Interviewer: The target is an MmcQ/YjbR family DNA-binding protein from Alteromonadaceae: MNFEHFIQPFITSEELALSTMMGTSCLRFKGEFVSMYFAKEESLIVKLSPNRVNELIENGEGYEFNYTKKRFKEWVLIPLDFEESFGGYVDEAIDYAKLKVD

The starting nanobody, numbered sequentially along its chain, is: QVQLQESGGGLVQAGGSLRLSCAASGTFDLILFMGWYRQAPGKERELVAGIYLDDDIYYADSVKGRFTISRDNAKNTVYLQMNSLKPEDTAVYYCAVRVIYYRGRRVIENYWGQGTQVTVSS

This is the structural model for those sequences.
């Protein structure tokens, strides 16, 4: 999956920008992290509320980002199997980012 | 494999400031954590400050309010601004980077810089 190509239609204002996160391409809203693609896990990462992250995990639609002794409670990985839903999750993550910056 | 380039140490009088930097390069899939540990003679290495991939930040209680960690995502570089330095801050400071990469299976590994001496005279 080419994240930069996939994410381009979501960049509909100057507040949304293609950026980086430790050298990996990501989407940001006013500097707030929204989404990136974790190629080796074949999964989209989106930043959502902890409750929404837990809901997606419980429903079998995503899994936790927990590769250190510290779980990232606001991050969920959405497997490529759910690619048809990626756009919807990006929209949710943009909405969450708007709440975080207000 | 990860290489770390450290800079910024030295000798300073109490109350002074120093700025450390650490740049990571090499082969990895994600950098999960970047930060500094320090070790004074006869003491165990302790975590001073660090930044996780999700921008969560840790400070040891002994440095809160005096040290500020920041990063440049485009350069894979982390900075430690050390203000109001005290003689007890004297130590070797080690950049530490935790990465994930895949080699048949997922591997999580820590890399260490060679260390930078910080000496605070009274």
């Amino acid at each position: 999956m080419n994240f930069e190509h996939f994410i381009q239609p979501f960049i509909t204002s100057e507040e949304l920008a293609l950026s980086t996160m430790m050298g990996t391409s990501c989407l940001r809203f006013k500097g707030e992290f929204v989404s990136m693609y974790f190629a080796k896990e074949e999964s989209l990462i989106v930043k959502l509320s902890p409750n929404r992250v837990n809901e997606l995990i419980e429903n079998g639609e995503g899994y936790e980002f927990n590769y250190t002794k510290k779980r990232f409670k606001e991050w969920v990985l959405i497997p490529l199997d759910f690619e048809e839903s990626f756009g919807g999750y990006v929209d949710e993550a943009i909405d969450y980012a708007k709440l975080k910056v207000d | 494999q990860v290489q770390l380039q450290e800079s910024g140490g030295g000798l300073v009088q109490a109350g002074g400031s120093l700025r450390l930097s650490c740049a990571a390069s090499g082969t990895f899939d994600l950098i999960l954590f970047m930060g500094w540990y320090r070790q004074a003679p006869g003491k165990e290495r302790e975590l001073v400050a660090g930044i996780y991939l999700d921008d969560d930040i840790y400070y040891a209680d002994s440095v809160k309010g005096r040290f500020t960690i920041s990063r440049d995502n485009a350069k894979n570089t982390v900075y430690l601004q050390m203000n109001s330095l005290k003689p007890e801050d004297t130590a070797v400071y080690y950049c530490a980077v935790r990465v994930i990469y895949y080699r048949g299976r997922r591997v999580i590994e820590n890399y260490w810089g060679q260390g930078t001496q910080v000496t605070v005279s009274s």

Designer: None of these binders has been made or tested, so every structure and outcome is a prediction.

Interviewer: What does R106K do in the binder's CDR3?

Designer: It ranks worse than the parent. Like arginine, lysine forms a salt bridge with the target's E41 and lies against its Y67, and the binder's L53 even gains contact with target F65. The contacts don't explain the loss, though arginine's flat guanidinium group may suit an aromatic neighbour better.

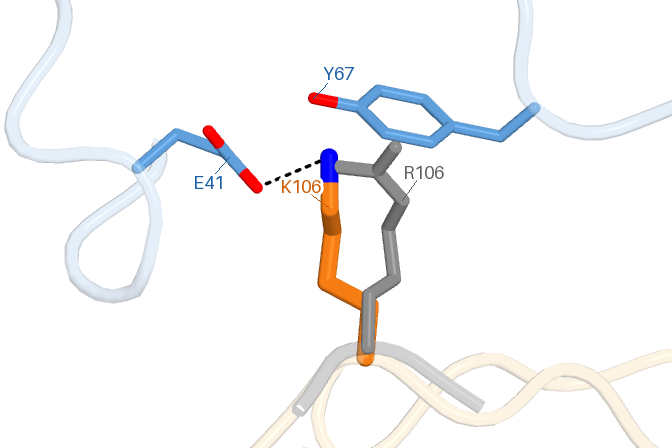
R106K beside target E41 and Y67, with the old side chain gray, the new one orange and target residues blue. Throughout, dashed lines are the polar contacts of just the one model drawn; the discussion ignores those that don't recur across predictions.

Interviewer: And I100V, in the same loop?

Designer: The modelled interaction gets much weaker. Isoleucine rests against the target's F38 and Y67, whereas the valine variant has no reliable placement. Being one carbon shorter may leave it unable to fill the space by those rings.

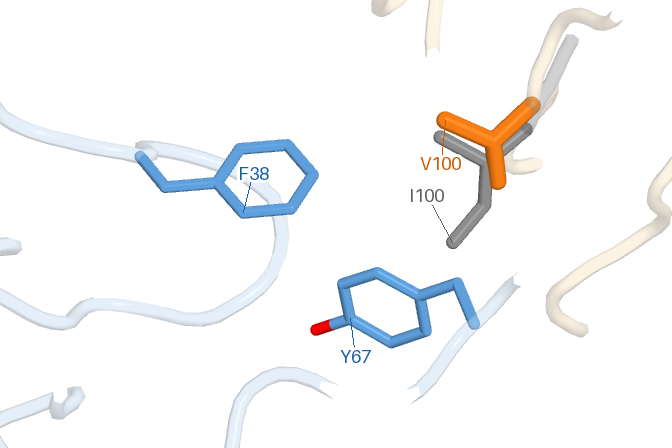
I100V with target F38 and Y67.

Interviewer: What about I108M, also in CDR3?

Designer: That ranks far worse. I108 touches the target's Y67, and with methionine the prediction settles on no clear binding mode. A flexible, unbranched chain may support that ring less well.

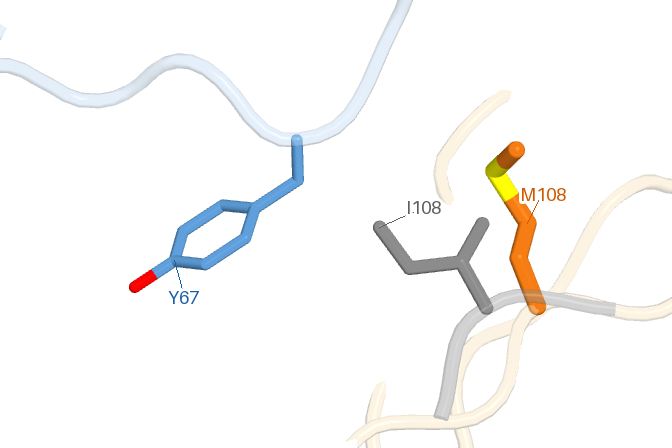
I108M with target Y67.

Interviewer: How does D29S fare in CDR1?

Designer: The ranking hardly moves, so the parent stays. Aspartate makes a salt bridge with the target's K40, while serine only grazes T24, F38 and K40. A new hydrogen bond from the binder's N76 to the target's G23 backbone may compensate.

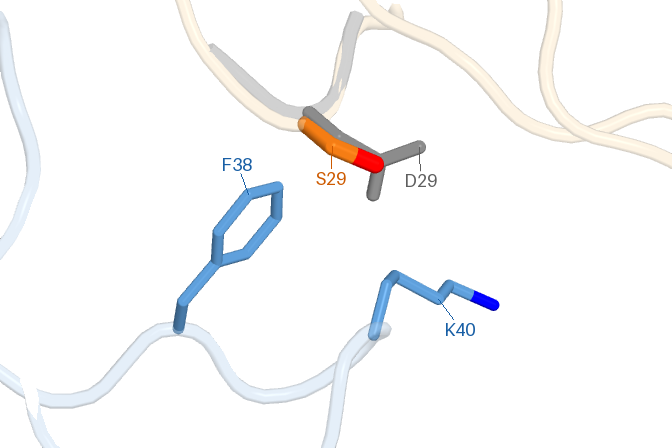
D29S with target F38 and K40.

Interviewer: What happens with D54Y in CDR2?

Designer: It falls far below the parent. D54 pairs with the target's K70 and sits against F72 and W75. Tyrosine removes the charge and may be too bulky there, but the variant's position is too uncertain to tell.

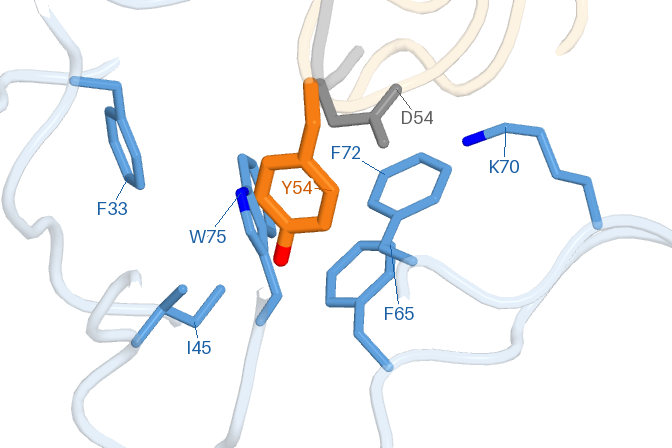
D54Y laid onto the parent's pose, with target residues including K70, F72 and W75.

Interviewer: Back in CDR1, what about D29L?

Designer: The predicted interaction is much weaker, and no dependable complex emerges. Leucine cannot pair with the target's K40. Since serine is tolerated in this same parent, leucine's bulk or hydrophobicity probably matters beyond the lost charge.

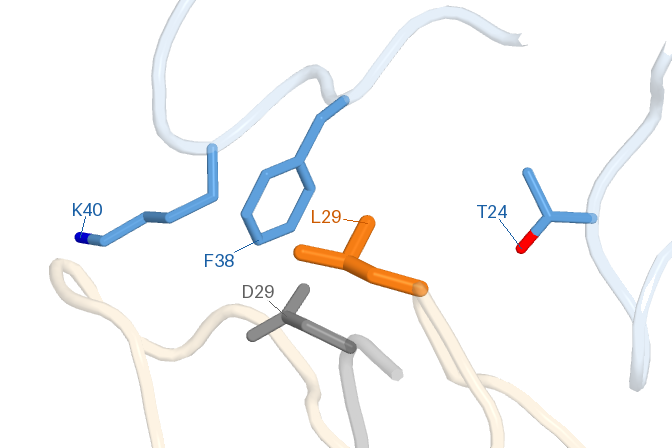
D29L with target T24, F38 and K40.

Interviewer: And F33Y, in that loop too?

Designer: It ranks better and becomes the parent. Neither ring makes steady contact with the target, and the binder's M34 loses its contact with target M22. The added hydroxyl might act through the loop's shape, but the contacts offer no explanation.

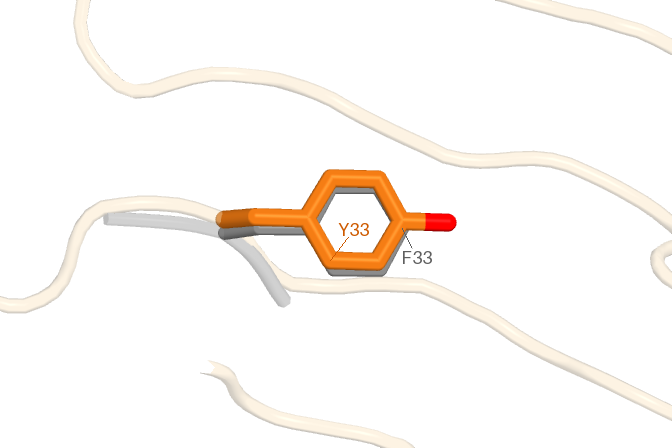
F33Y, with no target residue close enough to draw.

Interviewer: What does D29S do with Y33 in place?

Designer: Now it ranks far worse. Serine gives up the salt bridge to the target's K40, and this time no trustworthy arrangement is found. A mutation tolerated in one parent can be costly in a nearly identical one.

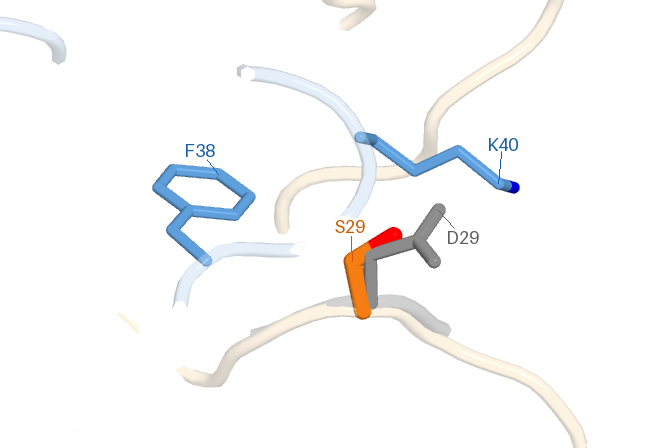
D29S laid onto the parent's pose, with target F38 and K40.

Interviewer: How about Y58D in CDR2?

Designer: The modelled interaction gets stronger, and D58 is carried forward alongside Y33. Neither side chain touches the target steadily at this stage. Extra negative charge may suit the target's K70, which CDR2 faces, though that is an inference.

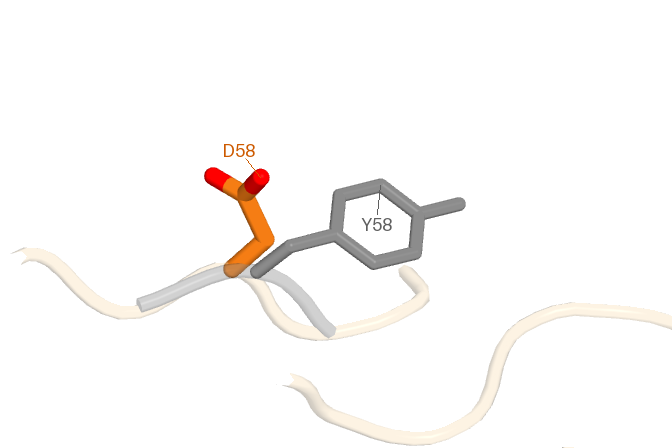
Y58D, with no target residue near enough to show.

Interviewer: What comes of L32R in CDR1?

Designer: A large drop in rank. Leucine nestles against the target's F65, Y67 and T68, and the arginine variant cannot be placed with confidence. A long, charged chain probably fits poorly in this largely aromatic patch.

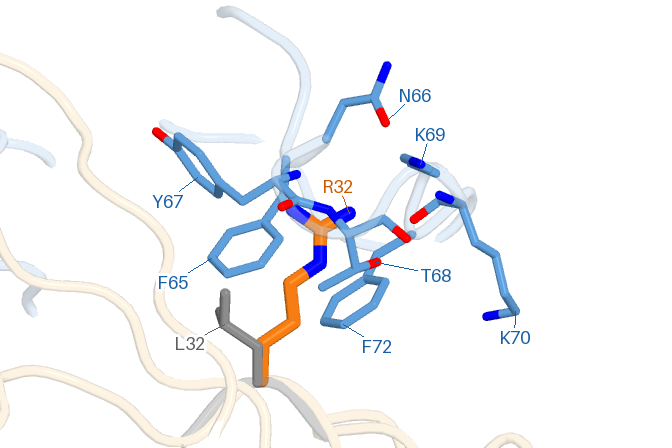
L32R laid onto the parent's pose, with target residues including F65, Y67 and T68.

Interviewer: And Y102M in CDR3?

Designer: The computed interaction weakens sharply. Tyrosine contacts the target's F38, K40 and E41 and hydrogen-bonds to E41, while methionine keeps only K40. Elsewhere, the binder's Y52 loses target T68, and its N76 gains a hydrogen bond to the G23 backbone. Both ring and hydroxyl may count.

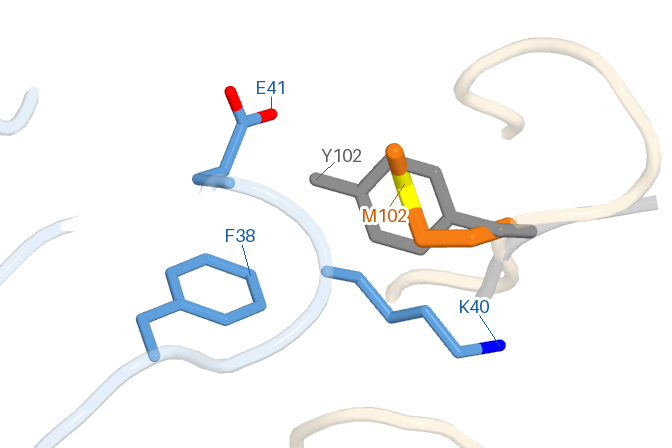
Y102M with target F38, K40 and E41.

Interviewer: What about R106T?

Designer: This variant ranks far worse. Threonine hydrogen-bonds to the target's E41, but the salt bridge and Y67 contact disappear. The binder's Y102 also loses its hold on F38 and E41, suggesting that a long side chain at 106 helps position it.

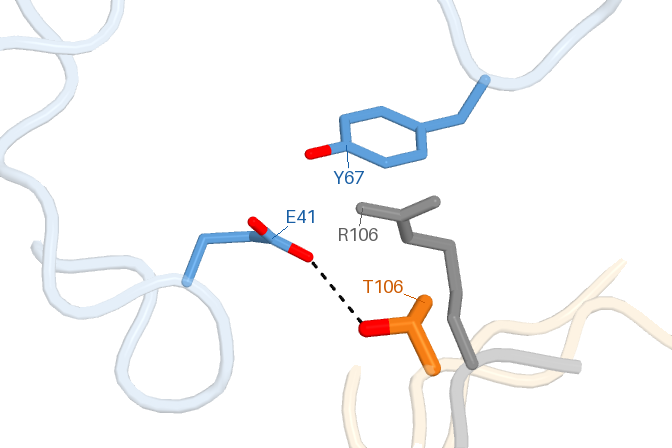
R106T with target E41 and Y67.

Interviewer: How does I100D compare?

Designer: It lands far behind the parent, with no convincing fit to the target. Aspartate offers a charge where isoleucine meets the target's F38 and Y67. Together with the valine result, this suggests the site needs both hydrophobicity and sufficient size.

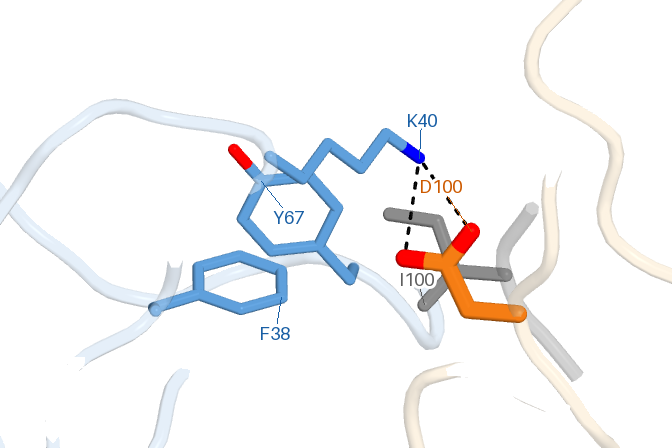
I100D with target F38, K40 and Y67.

Interviewer: And L53I in CDR2?

Designer: The modelled interaction gets far weaker. Isoleucine keeps the target's M21, F72 and W75 but trades M22 for F65. The binder's Y52 and R98 lose target T68, and its R71 approaches the like-charged R28. Binder M34 replaces N76 against M22, and N76 bonds to the G23 backbone. Moving the side chain's branch seems to shift the whole interface.

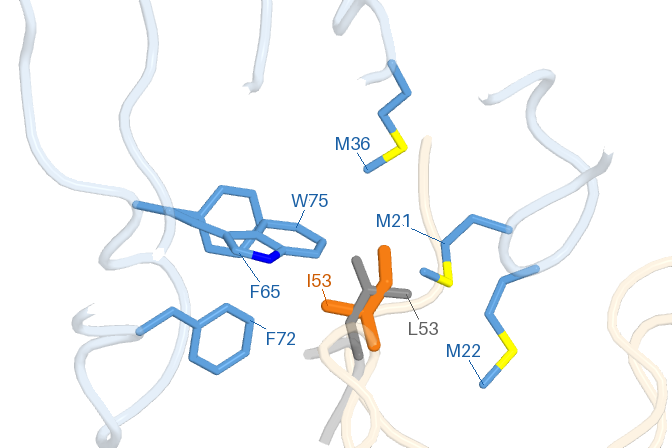
L53I with target M21, M22, M36, F65, F72 and W75.

Interviewer: What does R98T do in CDR3?

Designer: It ranks better and joins Y33 and D58 in the parent. Arginine touches the target's T68, while threonine has no steady contact. Removing a positive charge near the target's K69 may outweigh that loss, though the contacts don't establish this.

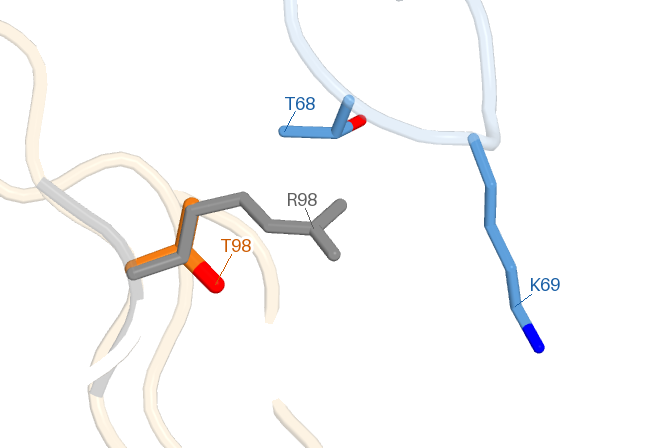
R98T with target T68 and K69.

Interviewer: And L32S in CDR1?

Designer: Its rank is much worse. Serine merely brushes the target's F65, Y67, T68 and F72, although the binder's D56 gains contact with K70. With arginine also faring poorly, the patch appears to need leucine's nonpolar bulk.

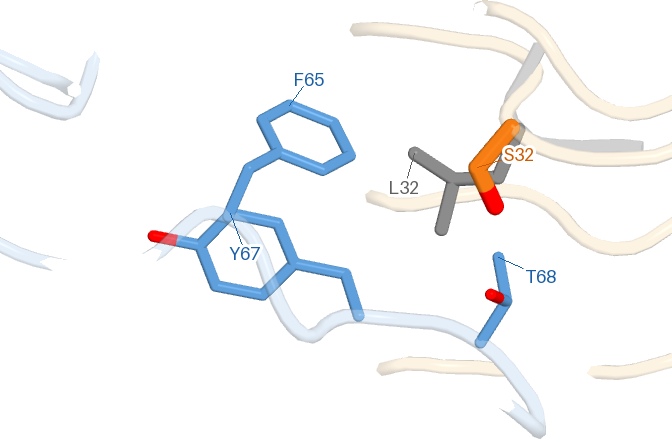
L32S with target F65, Y67 and T68.

Interviewer: Which design is best overall?

Designer: The one carrying F33Y, Y58D and R98T, which ranks far better than the start and has a confidently predicted interface: QVQLQESGGGLVQAGGSLRLSCAASGTFDLILYMGWYRQAPGKERELVAGIYLDDDIDYADSVKGRFTISRDNAKNTVYLQMNSLKPEDTAVYYCAVTVIYYRGRRVIENYWGQGTQVTVSS

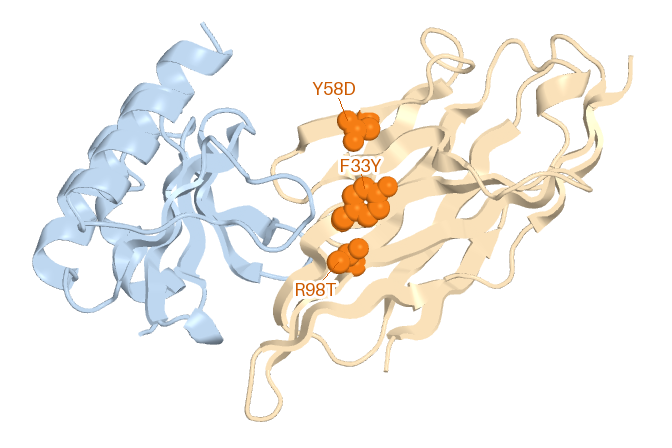
The final complex, with the target pale blue, the binder pale orange and the changed side chains as orange spheres.

Interviewer: What does this target want from a binder?

Designer: The predictions favor closely fitted hydrophobic side chains: binder L32 against target F65 and Y67, L53 against M21, M22, F72 and W75, I100 against F38 and Y67, and I108 against Y67. Binder L30, I31, Y52 and framework residues R71, N73 and N76 add contacts, though none is varied here.

They also favor matched polar groups: binder D29 for target K40, and Y102 and R106 for E41. In the final model, binder D56 and D58 form salt bridges with K70, while D54 stays against F72 and W75.

The changes to avoid are shrinking, reshaping or charging the hydrophobic side chains, putting bulky ones at 29 or 54, and replacing Y102 or R106. The predicted gains come from positions with little or no target contact when mutated, with tyrosine favored at 33, aspartate at 58 and threonine at 98.